# Side-chain recognition between a nanobody and a Halobacillus IDEAL domain-containing protein

Target sequence: MGHCLYVIKPFRYERFNAGCGCHKTIRFEKGQRLYVLNDPFYIESHGWNVSVQTESEEPFNMSARFIDELYQKRVLMTWMDVELQLNYQAYKIDQALHVRDEGLFQMYTKAYKQMKNLYTHEAVSEGSKS

Starting nanobody (VHH) sequence: QVQLQESGGGLVQAGGSLRLSCAASGSNVKINSMGWYRQAPGKQRELVAHSFIIGLTAYADSVKGRFTISRDNAKNTVYLQMNSLKPEDTAVYYCNADTGSHGGEYYQYWGQGTQVTVSS

The target is an IDEAL domain-containing protein from Halobacillus, and the sequence shown may represent one domain of it. The site combines a helical stretch (Ala64, Arg65, Ile67, Asp68, Glu69, Tyr71 and Gln72), strand residues (Leu5, Val36, Trp48, Val50 and Thr78) and loop residues (His3, Asp39 and Pro40). Both chains are numbered sequentially, without an antibody numbering scheme.

In the starting complex, the nanobody's CDR2 lies across this surface, reaching from target Trp48 and Pro40 to Asp68 and Tyr71. CDR1 meets target Asp68, CDR3 meets Arg65, and framework Leu47 rests against Trp48. All structures and outcomes here are predictions, with no measured affinities behind them. Each mutant is compared with its parent, the best design up to that point.

## Lys30Asn

Lys30Asn leaves predicted binding essentially unchanged. Binder residue 30, in CDR1, only grazes target Gln72, whether it is a long, charged lysine or a short, neutral asparagine. So marginal a contact probably contributes little, and the parent is retained.

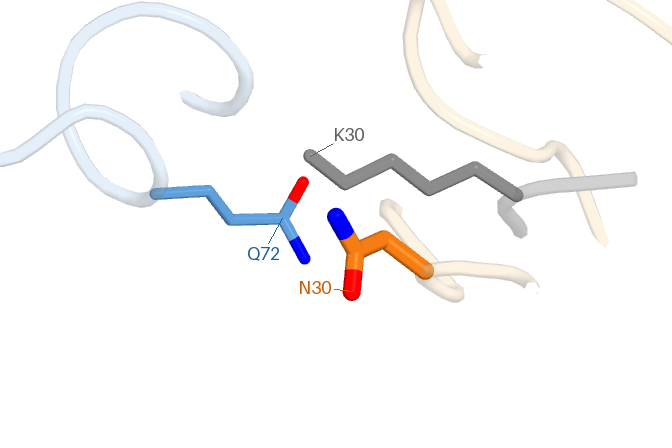
Lys30Asn beside target Gln72, with the old side chain in gray, the new one in orange and the target in blue. Only one of the repeated predictions is pictured each time, with dashes for its possible hydrogen bonds; some don't hold up in repeat predictions, and the text doesn't count them.

## Asp98Trp

The Asp98Trp mutant scores level with the parent. In CDR3, Asp98 forms a salt bridge with target Arg65, whereas tryptophan lies against that arginine. An indole ring is a good partner for an arginine side chain, so one favorable interaction may simply replace another. Asp98 stays.

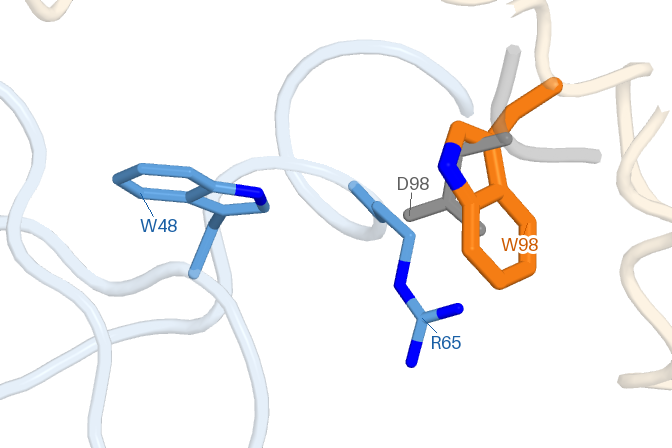
Asp98Trp with target Trp48 and Arg65.

## Lys30His

With Lys30His, the modelled interface neither improves nor deteriorates. Histidine brushes target Gln72 as lightly as lysine and asparagine do. Such indifference to shape and charge suggests a peripheral position, and the lysine is kept.

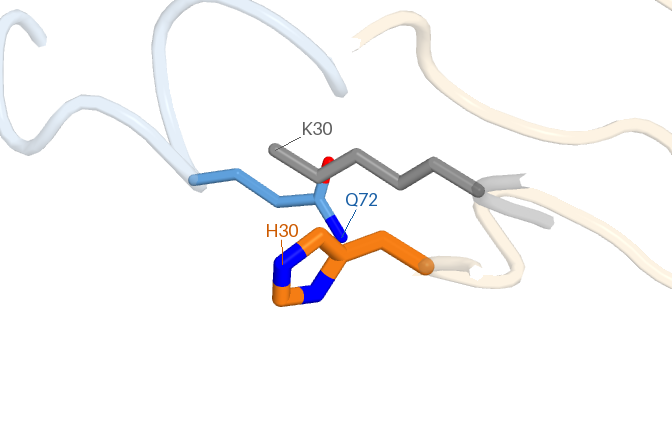
Lys30His next to target Gln72.

## Ala58Leu

Ala58Leu brings a large predicted loss. The methyl group of binder Ala58, in CDR2, sits against target Pro40 and Trp48, but the leucine mutant cannot be placed reliably on the target. Leucine suits these nonpolar neighbors chemically, so the likely problem is a lack of room. The change is dropped.

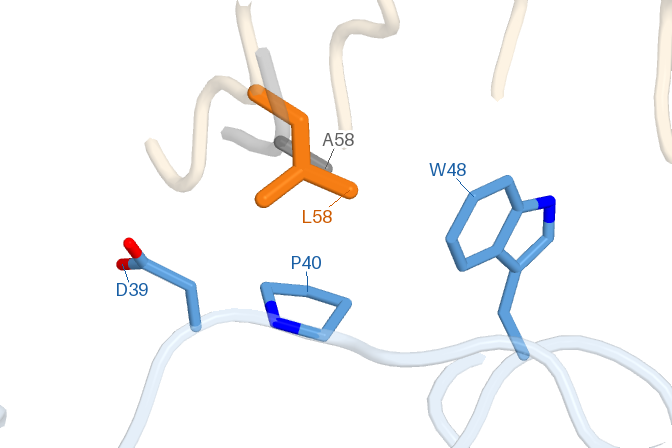
Ala58Leu with target Asp39, Pro40 and Trp48.

## Ser101Arg

Ser101Arg ranks alongside the parent. This CDR3 serine makes only glancing contact with target Glu69, and the arginine finds no consistent partner. A positive charge near a glutamate might be expected to form a salt bridge, but none appears in the model. Ser101 remains.

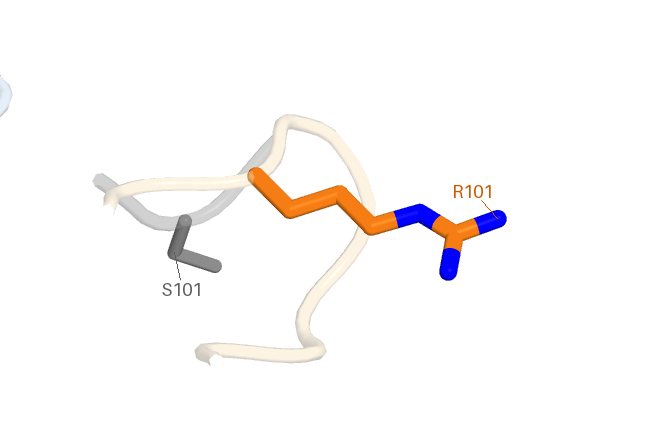
Ser101Arg with the old binder superimposed on the new pose and no target residue near enough to draw.

## Asp98Pro

The Asp98Pro mutant is a poorer predicted binder and is discarded. The salt bridge to target Arg65 disappears, and proline makes no lasting contact in its place. Since tryptophan is tolerated here, the position seems to benefit from engaging Arg65 by either charge or surface contact. Proline's backbone constraint may also disturb CDR3.

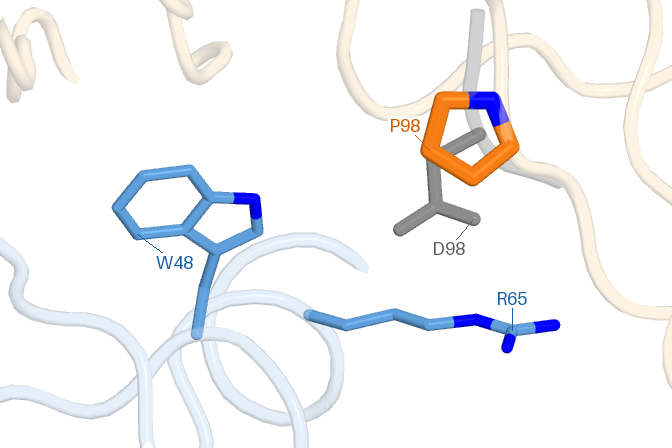
Asp98Pro with target Trp48 and Arg65.

## Ile54Val

Ile54Val yields a predicted gain. Binder Ile54, in CDR2, contacts target Leu5 and Tyr71. Valine keeps Tyr71, exchanges Leu5 for Ile67 and adds a backbone hydrogen bond to Asp68. Removing a methylene group plausibly lets the loop settle against the helix in a geometry that permits this bond. The Val54 mutant becomes the parent.

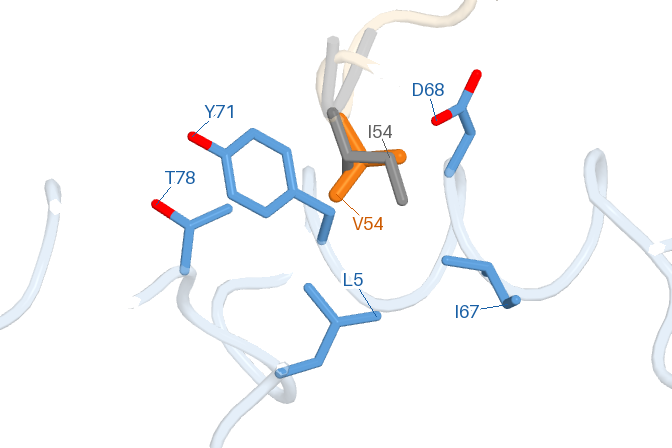
Ile54Val among target Leu5, Ile67, Asp68, Tyr71 and Thr78.

## Ile53Phe

The modelled interface deteriorates with Ile53Phe. In the parent, this CDR2 isoleucine lies against target Asp68 and Gln72 and forms a backbone hydrogen bond to Asp68. Phenylalanine preserves all of this and also reaches Tyr71, while binder Asn32 gains a hydrogen bond to Gln72. The contacts do not explain the loss, a reminder that more contact need not mean a better fit. Ile53 is retained.

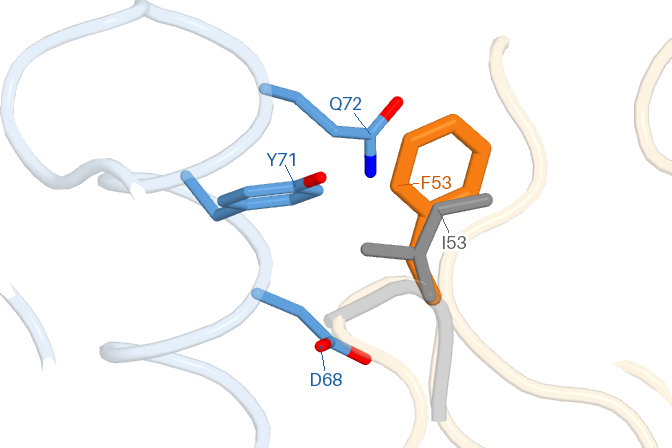
Ile53Phe with target Asp68, Tyr71 and Gln72.

## Leu56Glu

Leu56Glu scores far below the parent. Binder Leu56, in CDR2, nestles against target His3, Val36 and Pro40, whereas the glutamate mutant has no dependable binding mode. Placing a carboxylate on this largely nonpolar patch would cost hydration and sacrifice hydrophobic contact, which probably accounts for the result. Leucine stays.

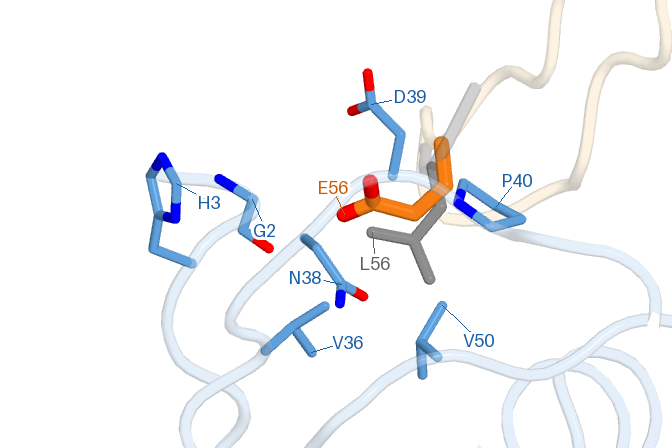
Leu56Glu and surrounding target residues, including His3, Val36, Pro40 and Val50.

## Phe52Asp

A large predicted loss follows Phe52Asp. The ring of Phe52 in CDR2 spans target Pro40, Trp48, Ala64 and Asp68, linking the loop and strand surface to the helix. With aspartate the nanobody adopts a different pose, in which residue 52 hydrogen-bonds to the target's Tyr108. A small anion cannot cover the same surface and would sit close to Asp68, so it likely removes an anchor of the original pose. The mutant is set aside.

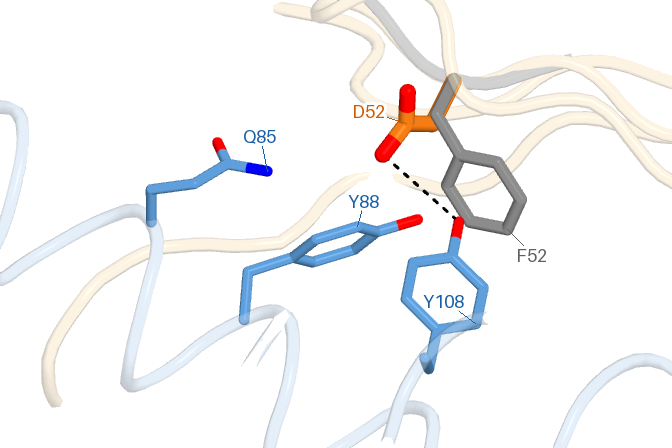
Phe52Asp with the old binder superimposed on the new pose, showing target Gln85, Tyr88 and Tyr108.

## Gly55Asp

Gly55Asp ranks lower than the parent. The CDR2 glycine scarcely meets target His3, while aspartate makes a backbone hydrogen bond to it, and binder Val54 picks up contact with Leu5. These additions do not account for the decline. One possibility is that the loop favors a backbone conformation more accessible to glycine. Gly55 is kept.

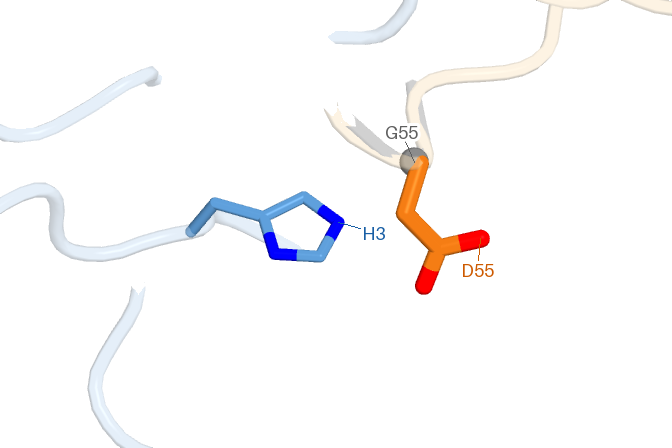
Gly55Asp beside target His3.

## Leu56Thr

Leu56Thr is a much poorer predicted binder. Leucine's contacts with target His3, Val36 and Pro40 again give way to an uncertain placement of the nanobody. Threonine is neutral, so charge alone cannot explain both losses at this position. The patch appears to need leucine's nonpolar bulk and reach, and the parent stands.

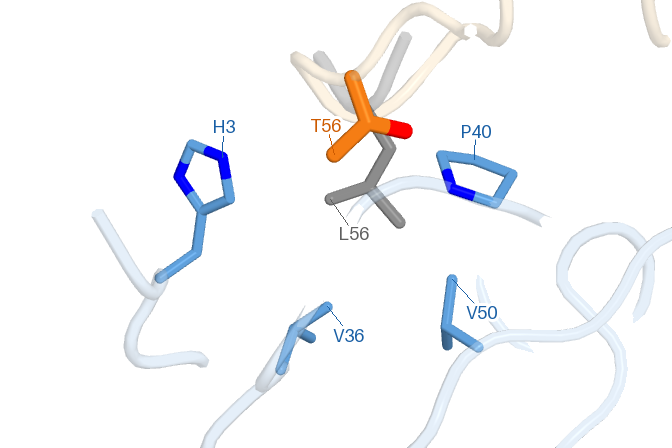
Leu56Thr with target His3, Val36, Pro40 and Val50.

## Val54Leu

With Val54Leu, the modelled interface deteriorates sharply. Leucine touches target Leu5 and Tyr71, as the original isoleucine does, and lacks valine's Ile67 contact and backbone hydrogen bond to Asp68. This supports the inference that the seating of the loop against the helix matters more than added hydrophobic surface. Val54 remains.

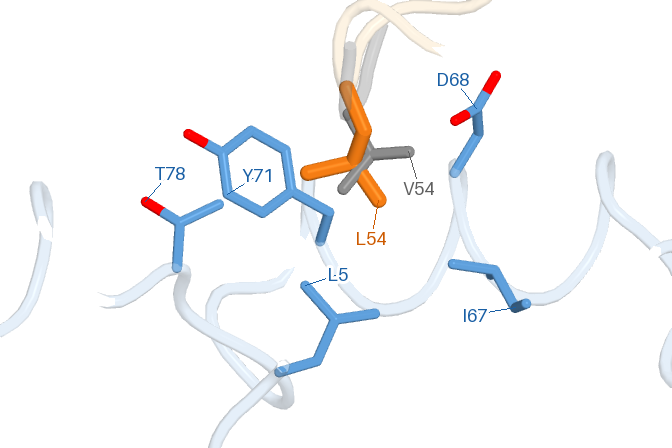
Val54Leu among target Leu5, Ile67, Asp68, Tyr71 and Thr78.

## Asn32Leu

Asn32Leu scores above the parent. In CDR1, asparagine rests against target Asp68, while leucine extends across both Asp68 and Glu69. Binder Val54 also gains contact with target Leu5. Acidic residues have nonpolar carbons beneath their charged tips, and leucine may cover these better than a polar amide does. The change is carried forward, giving an Asn32Leu/Ile54Val parent.

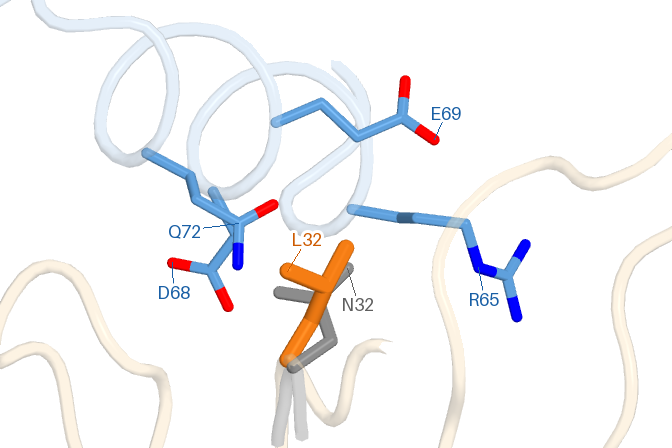
Asn32Leu with target Arg65, Asp68, Glu69 and Gln72.

## Leu32Glu

Leu32Glu causes a large predicted loss. Leucine's contacts with target Asp68 and Glu69 are replaced by contact and a salt bridge with Arg65, and binder Val54 loses touch with Leu5. The new ion pair probably cannot offset the lost packing and the repulsion from the neighboring acids. Leu32 is retained.

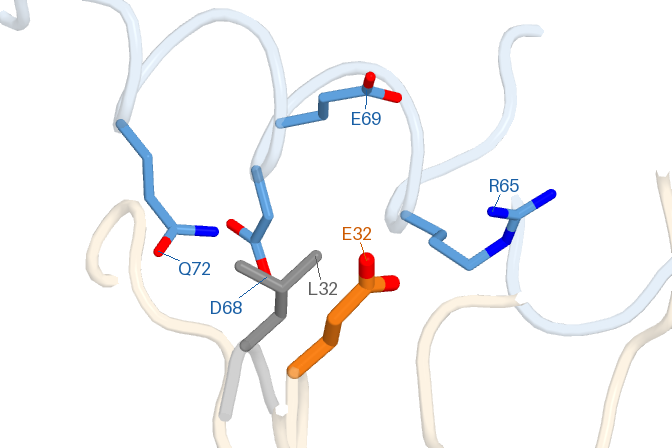
Leu32Glu with target Arg65, Asp68, Glu69 and Gln72.

## Thr57Ile

Thr57Ile makes no appreciable difference to predicted binding. Although it lies between the closely engaged Leu56 and Ala58 in CDR2, residue 57 only skims target Asp39 and Pro40 in either form. Added hydrophobicity seems to offer little where a side chain is so weakly involved, and threonine stays.

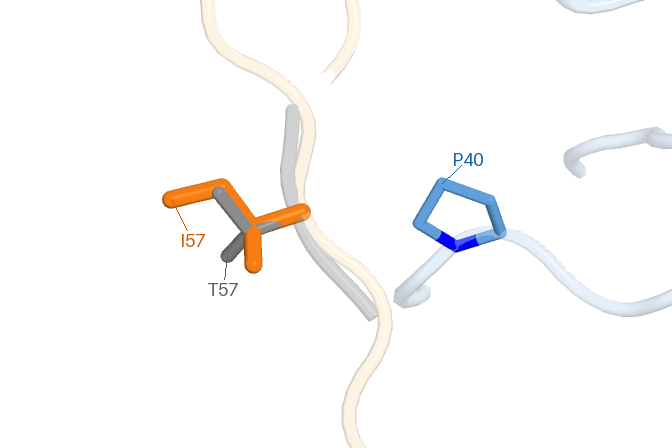
Thr57Ile near target Pro40.

## Val54Phe

The Val54Phe mutant ranks about even with the parent. Valine contacts target Leu5, Ile67 and Tyr71, with a backbone hydrogen bond to Asp68. Phenylalanine gives up Leu5 but keeps the rest, adding contact with Ala64 and Asp68 and a backbone hydrogen bond to His3. Binder Tyr106 also comes to touch and hydrogen-bond to target Glu69.

Size alone therefore does not seem to govern position 54. Valine and phenylalanine share the Ile67 contact and Asp68 backbone bond that isoleucine and leucine lack, although only phenylalanine is tested alongside Leu32. With no clear advantage for the ring, Val54 is kept.

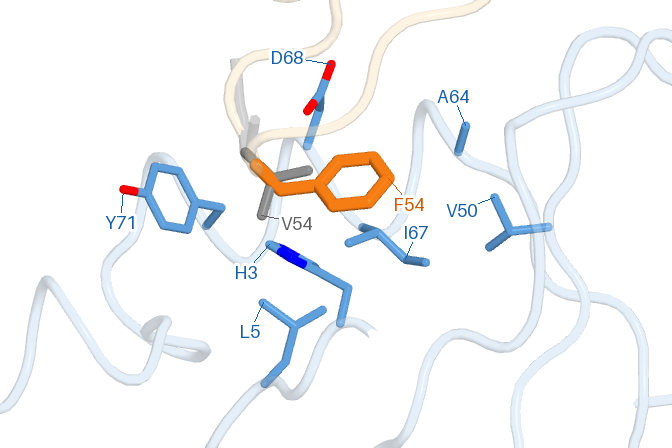
Val54Phe and surrounding target residues, including His3, Leu5, Ala64, Ile67, Asp68 and Tyr71.

## The resulting nanobody

The best design is Asn32Leu/Ile54Val: QVQLQESGGGLVQAGGSLRLSCAASGSNVKILSMGWYRQAPGKQRELVAHSFIVGLTAYADSVKGRFTISRDNAKNTVYLQMNSLKPEDTAVYYCNADTGSHGGEYYQYWGQGTQVTVSS

It ranks far above the starting nanobody, and its interface is predicted with confidence. Leu32 and Val54 lie against the target helix, and the Asp98 salt bridge to target Arg65 persists. In this model, binder Lys30 rests against Gln72, while Thr99 and Ser101 make backbone hydrogen bonds to Arg65 and Glu69, respectively.

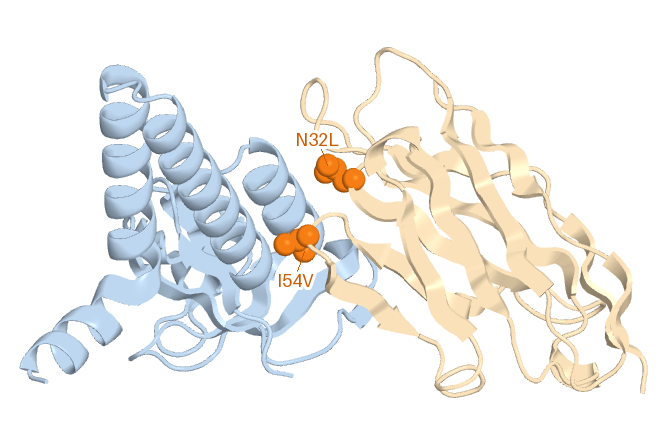
The whole final complex, with the target in pale blue, the binder in pale orange and the Leu32 and Val54 side chains as orange spheres.

## What the target asks of a binder

The predictions favor a closely fitted, largely nonpolar CDR2. Binder Phe52 supplies a broad ring between target Trp48 and the helix, Leu56 covers the His3, Val36 and Pro40 patch, and a small Ala58 fits against Pro40 and Trp48. Binder Leu47 and His50 also contact Trp48, but their preferences are untested. Position 54 does best with a residue that reaches target Ile67 while keeping the backbone bond to Asp68, as valine or phenylalanine does. Beside it, isoleucine at 53 and glycine at 55 are preferred to the alternatives tried.

Outside CDR2, the models favor leucine at binder position 32, across target Asp68 and Glu69, and a partner for Arg65 at position 98, either aspartate or tryptophan. Positions 30, 57 and 101 tolerate the changes tried without benefiting from them.

The predictions argue against acidic residues at binder positions 32, 52, 55 and 56, threonine at 56, leucine at 54 or 58, phenylalanine at 53 and proline at 98. On this surface, a new hydrogen bond or salt bridge is no assurance of better predicted binding, and the fit of nonpolar side chains appears to be the more reliable guide.